User: The target is an HTH hxlR-type domain-containing protein from Branchiibius: MLIDDAEHGDLAALAELARVLTFRNLRLLELLRQAEAPALPRDLGLTAGDLNAAEKLRILARVGLVRPVPTKPLRYVIEPGVLPRLGKLVARLGAKQAVAVGSVAGASGPTK

The starting binder is this nanobody: QVQLVESGGGLAKPGGSLRLSCVATGTIGRVRYMGWYRQAPGKDRELVAEIFRAGILNYADSVKGRFTISRDDAKNAVYLQMSDLKSEDTAVYYCNIYLSYDVDGITEFDLYWGQGTRVTVSS

Where do they meet?

Reply: Every structure and outcome here is a computational prediction, not a measurement. Numbering is sequential along each chain, and residues are the binder's unless assigned to the target.

CDR1 and CDR2 meet the target's Glu36–Pro38 loop, and the framework lies against its Thr71 and Lys72. Binder Tyr33, Tyr37 and Glu50 surround target Arg75, while CDR3 reaches across target Val69 and Val77 toward the helix carrying its Pro84. This design is the first template, meaning the best so far, on which each mutant is built.

User: Would one expect Ile106Leu/Leu111Val to bind less well than the template?

Reply: Yes, it is predicted to bind far less well. Position 106 loses target Pro84, and the shorter Val111 trades target Pro38 and Val69 for Val77. Tyr37 also loses its hydrogen bond to target Arg75. Both swaps preserve hydrophobicity, so shape probably matters.

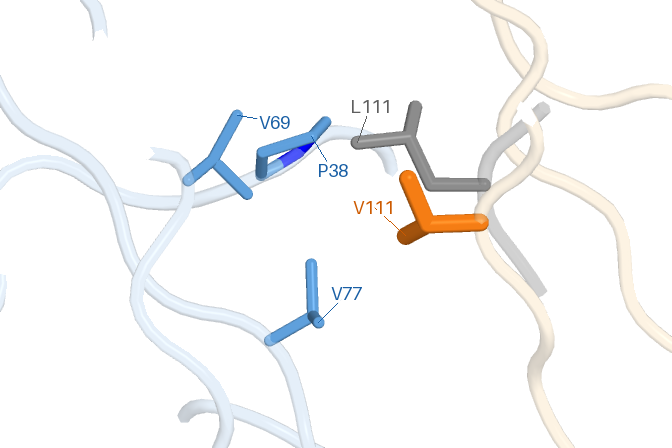
Leu111Val near target Pro38, Val69 and Val77, with the old side chain gray, the new orange and target residues blue. Throughout, dashed lines are the polar contacts of just the one model drawn; the text goes by what most predictions agree on, which may be fewer bonds.

User: Rate Phe109Met/Leu111Ser: helps, hurts, or neutral?

Reply: It is predicted to hurt badly. Phe109 rests against target Arg33 and Leu111 against target Pro38 and Val69, but the mutant cannot be placed reliably. Small, polar serine may suit that nonpolar patch poorly.

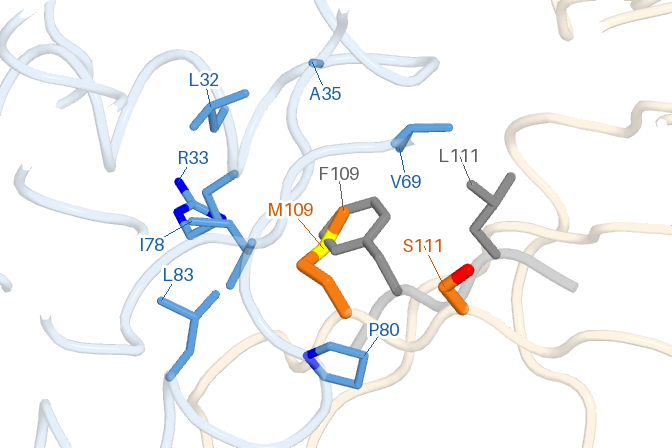
Phe109Met/Leu111Ser with target Arg33, Val69 and Pro80.

User: With Met34Arg/Thr107Lys, should we expect improvement?

Reply: Yes, improvement is expected, and this becomes the template. Thr107 only grazes target Leu83, and Met34, Arg34 and Lys107 make no lasting contact, so the contacts leave the gain unexplained.

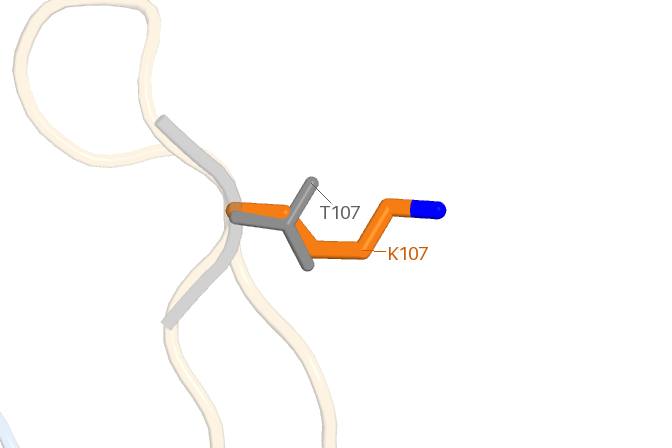
Thr107Lys, with no target residue near enough to draw.

User: Would Ile106Val be expected to raise or lower binding?

Reply: Likely neither, so the template stays. In this background, neither isoleucine nor the smaller valine consistently touches the target.

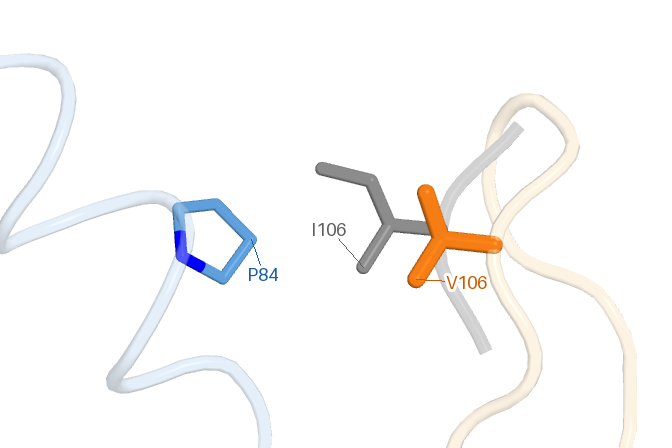
Ile106Val with target Pro84.

User: Would Leu99Ile/Phe109Tyr be expected to bind more weakly or more strongly?

Reply: More strongly, by prediction, and both swaps carry forward. Phe109 only brushes the target in the template, whereas Tyr109 packs against target Arg33 and Glu36 and hydrogen-bonds to the latter. Lys107 gains a salt bridge to that glutamate, though Asp110 loses one to target Arg67 and Leu111 leaves target Pro38. Position 99 has no stable contact either way, making tyrosine's hydroxyl a plausible but unisolated cause.

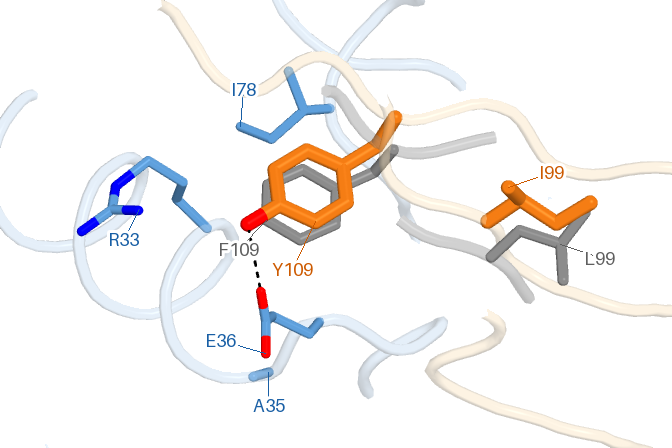
Leu99Ile/Phe109Tyr with target Arg33, Ala35, Glu36 and Ile78.

User: Would Glu50Asp/Asp110Leu be expected to bind less well?

Reply: No, comparable binding is predicted, and the template stands. The shorter Asp50 loses the salt bridge to target Arg75, while Leu110 keeps the contact with target Pro80. Tyr33's hydrogen bond and some framework contacts go, perhaps offset by Asp44 meeting target Lys72 and Tyr98 bonding to the backbone of target Ile78.

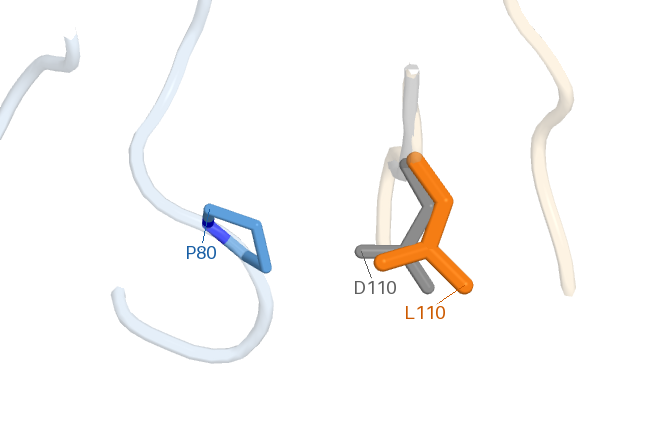
Asp110Leu with target Pro80.

User: Does Glu108Asp help, hurt, or do neither?

Reply: It helps in the predictions and becomes the template. Asp108 still lies against target Pro84 and adds a hydrogen bond to the backbone of target Gly81. The shorter side chain may seat CDR3 closer: Val103 now reaches target Pro84, Ile106 meets target Leu83, and Asp104 forms a salt bridge with target Lys88.

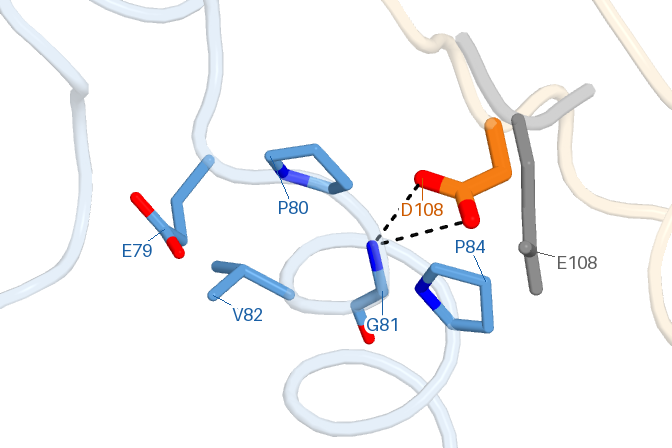
Glu108Asp with target Pro80, Gly81 and Pro84.

User: If we introduce Lys107Gln/Asp108Glu, should the binder improve?

Reply: No, expect a decline. Neutral Gln107 loses the salt bridge to target Glu36, and Glu108 merely skims the surface. The contacts just gained by Val103, Asp104 and Ile106 disappear, supporting the idea that a short residue at 108 seats the loop.

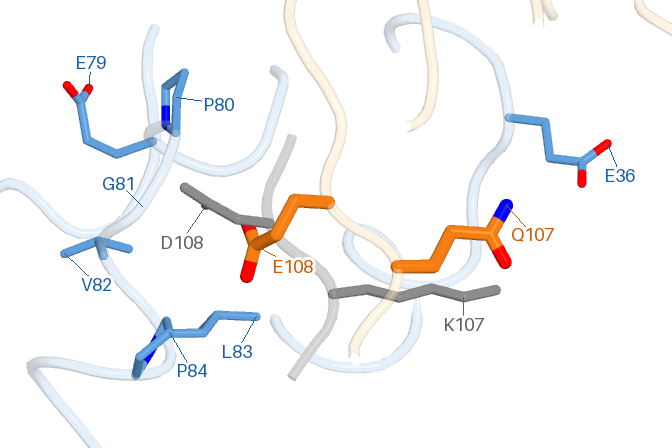
Lys107Gln/Asp108Glu with target Glu36, Gly81 and Pro84.

User: Would Arg32Gly/Phe52Val raise or lower predicted binding?

Reply: Lower it, by a lot. Gly32 cannot keep arginine's salt bridge to target Glu36, and Val52 loses the ring's packing against target Ala37. Arg30 picks up the glutamate, but Tyr33 and Tyr37 release target Arg75, and Lys107 sits near the like-charged target Arg33.

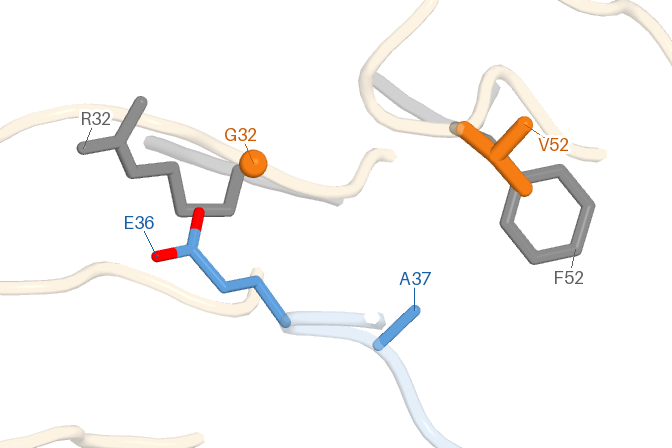
Arg32Gly/Phe52Val with target Glu36 and Ala37.

User: Would Tyr109His be weaker or stronger than the template?

Reply: Weaker, as modelled. Tyr109 here hydrogen-bonds to target Arg33 and Glu36 and also touches target Leu83. The smaller histidine stays on target Arg33, bonding to its backbone and that of target Ala35, but loses the other contacts. Lys107's salt bridge goes too, and a new one from Asp110 to target Arg67 apparently cannot compensate.

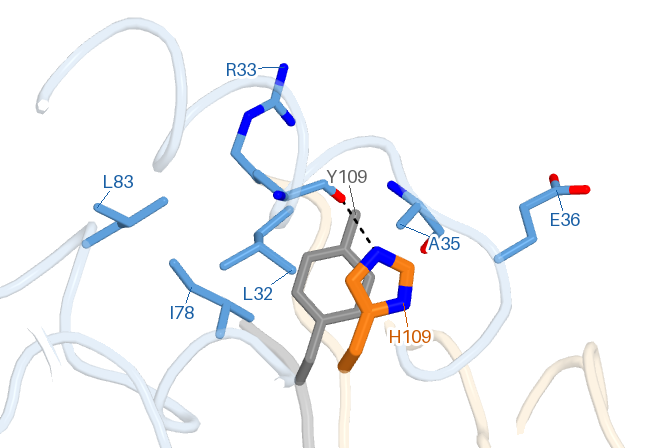
Tyr109His with target Arg33, Ala35, Glu36 and Leu83.

User: Would one expect Tyr33His/Asn58Thr to bind less well?

Reply: Yes, predicted binding is much weaker. Tyr33 covers target Ala37 and Pro38 and hydrogen-bonds to target Arg75, which Asn58 hardly reaches. Histidine may be too short for both jobs, but without a dependable model of the mutant complex, that is conjecture.

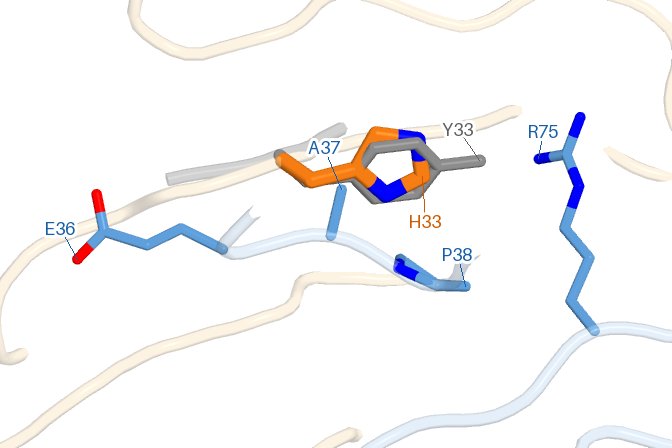
Tyr33His overlaid on the template's pose, with target Ala37, Pro38 and Arg75.

User: Rate Glu50Gln/Lys107Asn: helps, hurts, or neutral?

Reply: It hurts predicted binding severely. The swaps remove the charges that pair with target Arg75 and Glu36, respectively, and no convincing binding arrangement emerges. Glu50Asp/Asp110Leu tolerates losing the first bridge, so that loss alone may not explain this.

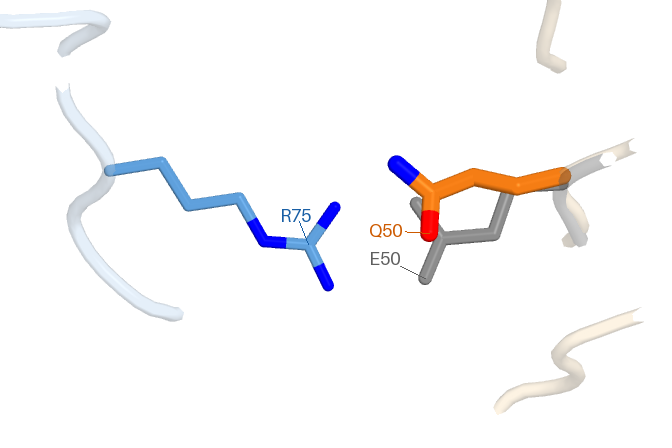
Glu50Gln overlaid on the template's pose, with target Arg75.

User: Should we expect Arg32Leu/Tyr98Met to improve the binder?

Reply: No, expect a steep decline. Leu32 still touches target Glu36 but cannot pair with its charge. Met98 keeps most of tyrosine's contacts yet misses target Pro38, and Tyr109 loses its hydrogen bonds. Nonpolar bulk seems a poor substitute here, though the swaps' effects cannot be separated.

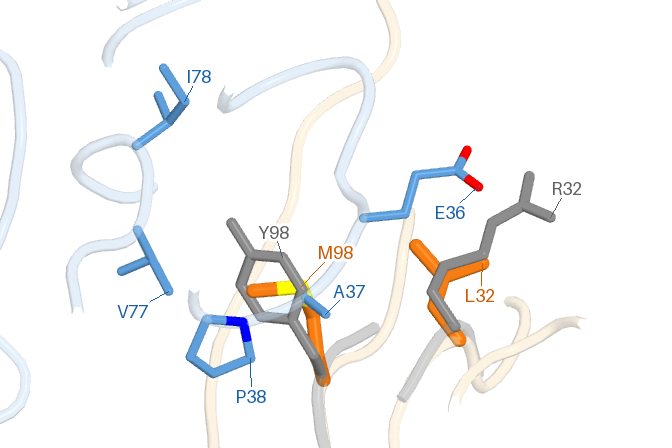
Arg32Leu/Tyr98Met with target Glu36, Pro38 and Val77.

User: Would Arg53Tyr be expected to raise or lower binding?

Reply: Probably neither, and the template is kept. Arg53 forms a salt bridge with target Glu36 and a hydrogen bond to the backbone of target Gln34, while tyrosine holds on to nothing. Arg32 and Lys107 may already satisfy that glutamate.

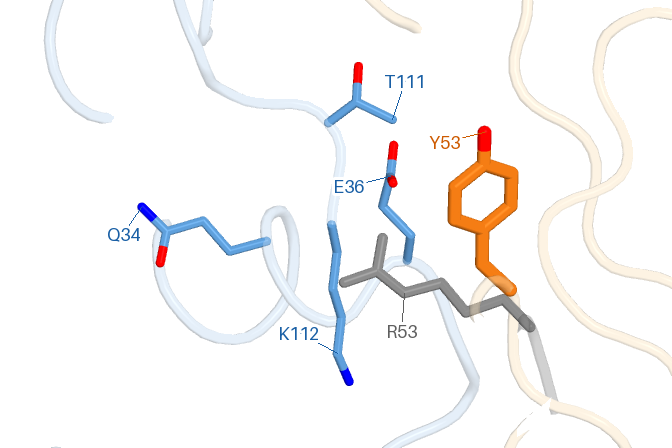
Arg53Tyr with target Gln34 and Glu36.

User: Would Arg32His/Leu111Tyr be expected to bind more weakly or more strongly?

Reply: More weakly, the predictions say. His32 replaces the salt bridge to target Glu36 with a hydrogen bond. Tyr111 leaves target Pro38 and spreads over target Arg67, Val69, Val77 and Pro80. The broader contact apparently does not make up for what is lost.

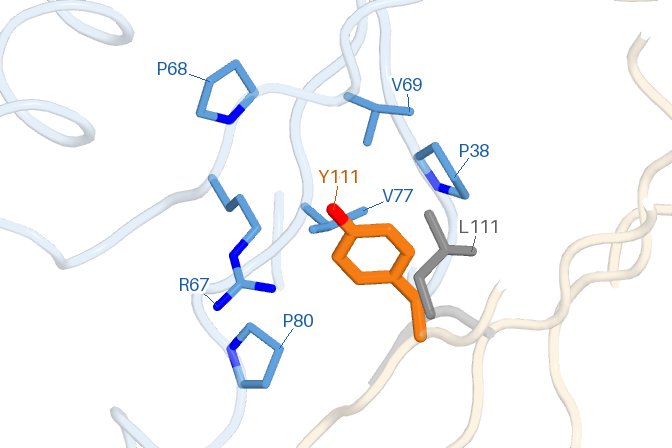
Leu111Tyr with target Pro38, Arg67, Val69, Val77 and Pro80.

User: Would Asp108Asn be expected to bind less well?

Reply: No, similar binding is predicted, so Asp108 stays. Asparagine loses the hydrogen bond but sits against target Gly81 and Pro84. Since the longer glutamate fares worse, length seems to matter more than charge here.

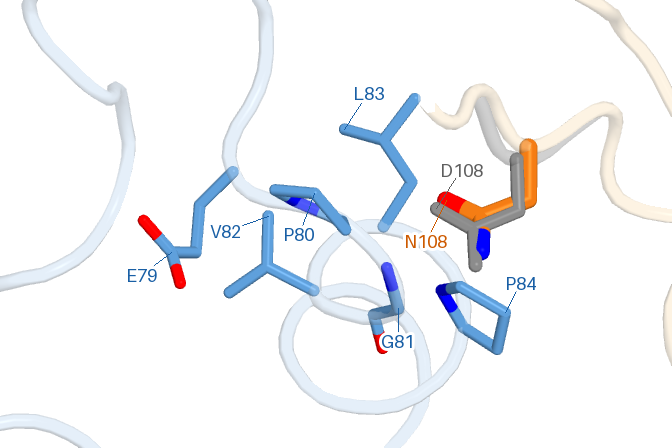
Asp108Asn with target Gly81, Leu83 and Pro84.

User: Is Ile106Leu/Tyr109Glu helpful, harmful, or neutral?

Reply: Very harmful to computed binding. Leu106 keeps target Pro84 but loses target Leu83, and Glu109 gives up tyrosine's packing and hydrogen bonds. Lys107 also parts from target Glu36. An acid near that glutamate may be repelled.

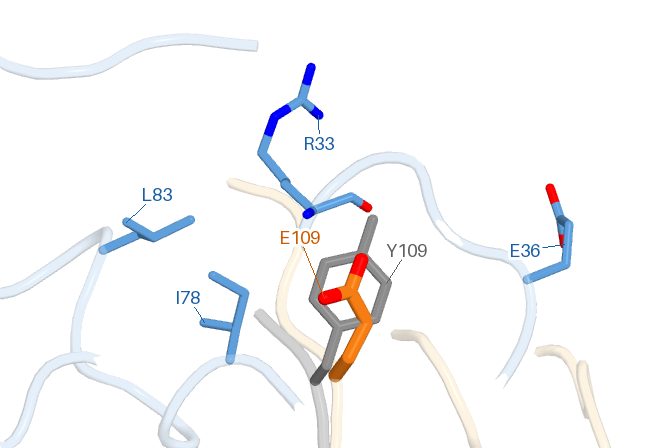
Tyr109Glu with target Arg33, Glu36, Ile78 and Leu83.

User: If we introduce Glu50Ala/Leu111Ala, should we expect improvement?

Reply: No, expect a large drop. Ala50 cannot pair with target Arg75, and Ala111 falls short of target Pro38 and Val69. The binder shifts, breaking the hydrogen bonds from Tyr33, Tyr37 and Leu47, perhaps because separate anchors vanish together.

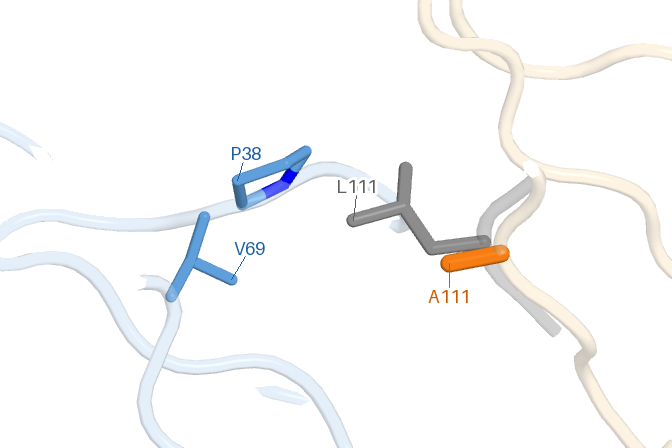
Leu111Ala with target Pro38 and Val69.

User: Would Tyr33Ser/Phe52Asp be expected to raise or lower binding?

Reply: Lower it sharply, most likely. Ser33 bonds to the backbone of target Glu36 but loses target Pro38 and Arg75. Asp52 leaves target Ala37 for Glu36, putting acid beside acid. Tyr37 and Glu50 also let go of target Arg75, suggesting that one or both rings help organize this region.

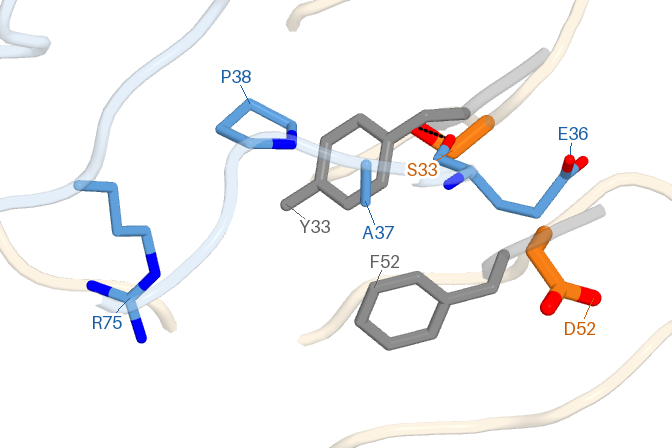
Tyr33Ser/Phe52Asp with target Glu36, Ala37, Pro38 and Arg75.

User: Which design is best overall?

Reply: The template carrying Met34Arg/Leu99Ile/Thr107Lys/Glu108Asp/Phe109Tyr, which is predicted to bind far better than the start, with a confidently modelled interface: QVQLVESGGGLAKPGGSLRLSCVATGTIGRVRYRGWYRQAPGKDRELVAEIFRAGILNYADSVKGRFTISRDDAKNAVYLQMSDLKSEDTAVYYCNIYISYDVDGIKDYDLYWGQGTRVTVSS

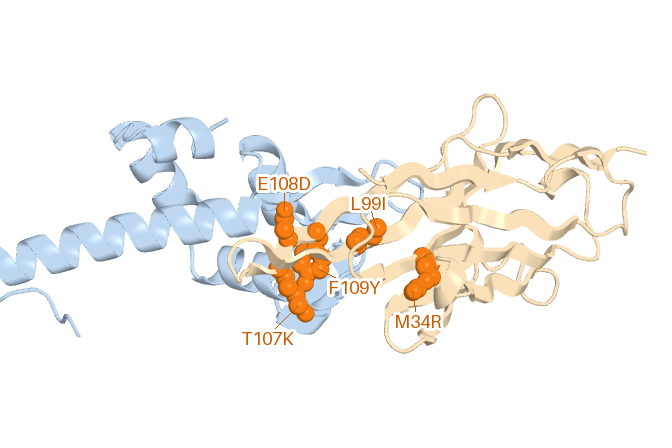
The final complex, with the target pale blue, the binder pale orange and side chains differing from the start as orange spheres.

User: What does this target want from a binder?

Reply: The predictions favor positive charge and hydrogen bonds around target Glu36, supplied by Arg32, Lys107 and Tyr109. They favor aromatic rings at 33, 52 and 98 over the target's Ala37–Pro38 stretch, polar partners for its Arg75, and leucine at 111 against its Pro38 and Val69. Most of this rests on paired swaps. The clearest single-swap evidence supports tyrosine over histidine at 109, and a short aspartate or asparagine at 108 beside target Gly81 and Pro84.

Positions 53 and 110 look more forgiving. The predictions argue against shrinking the aromatic rings or Leu111, removing the charge at 32 or 107, lengthening 108, and placing acids near target Glu36.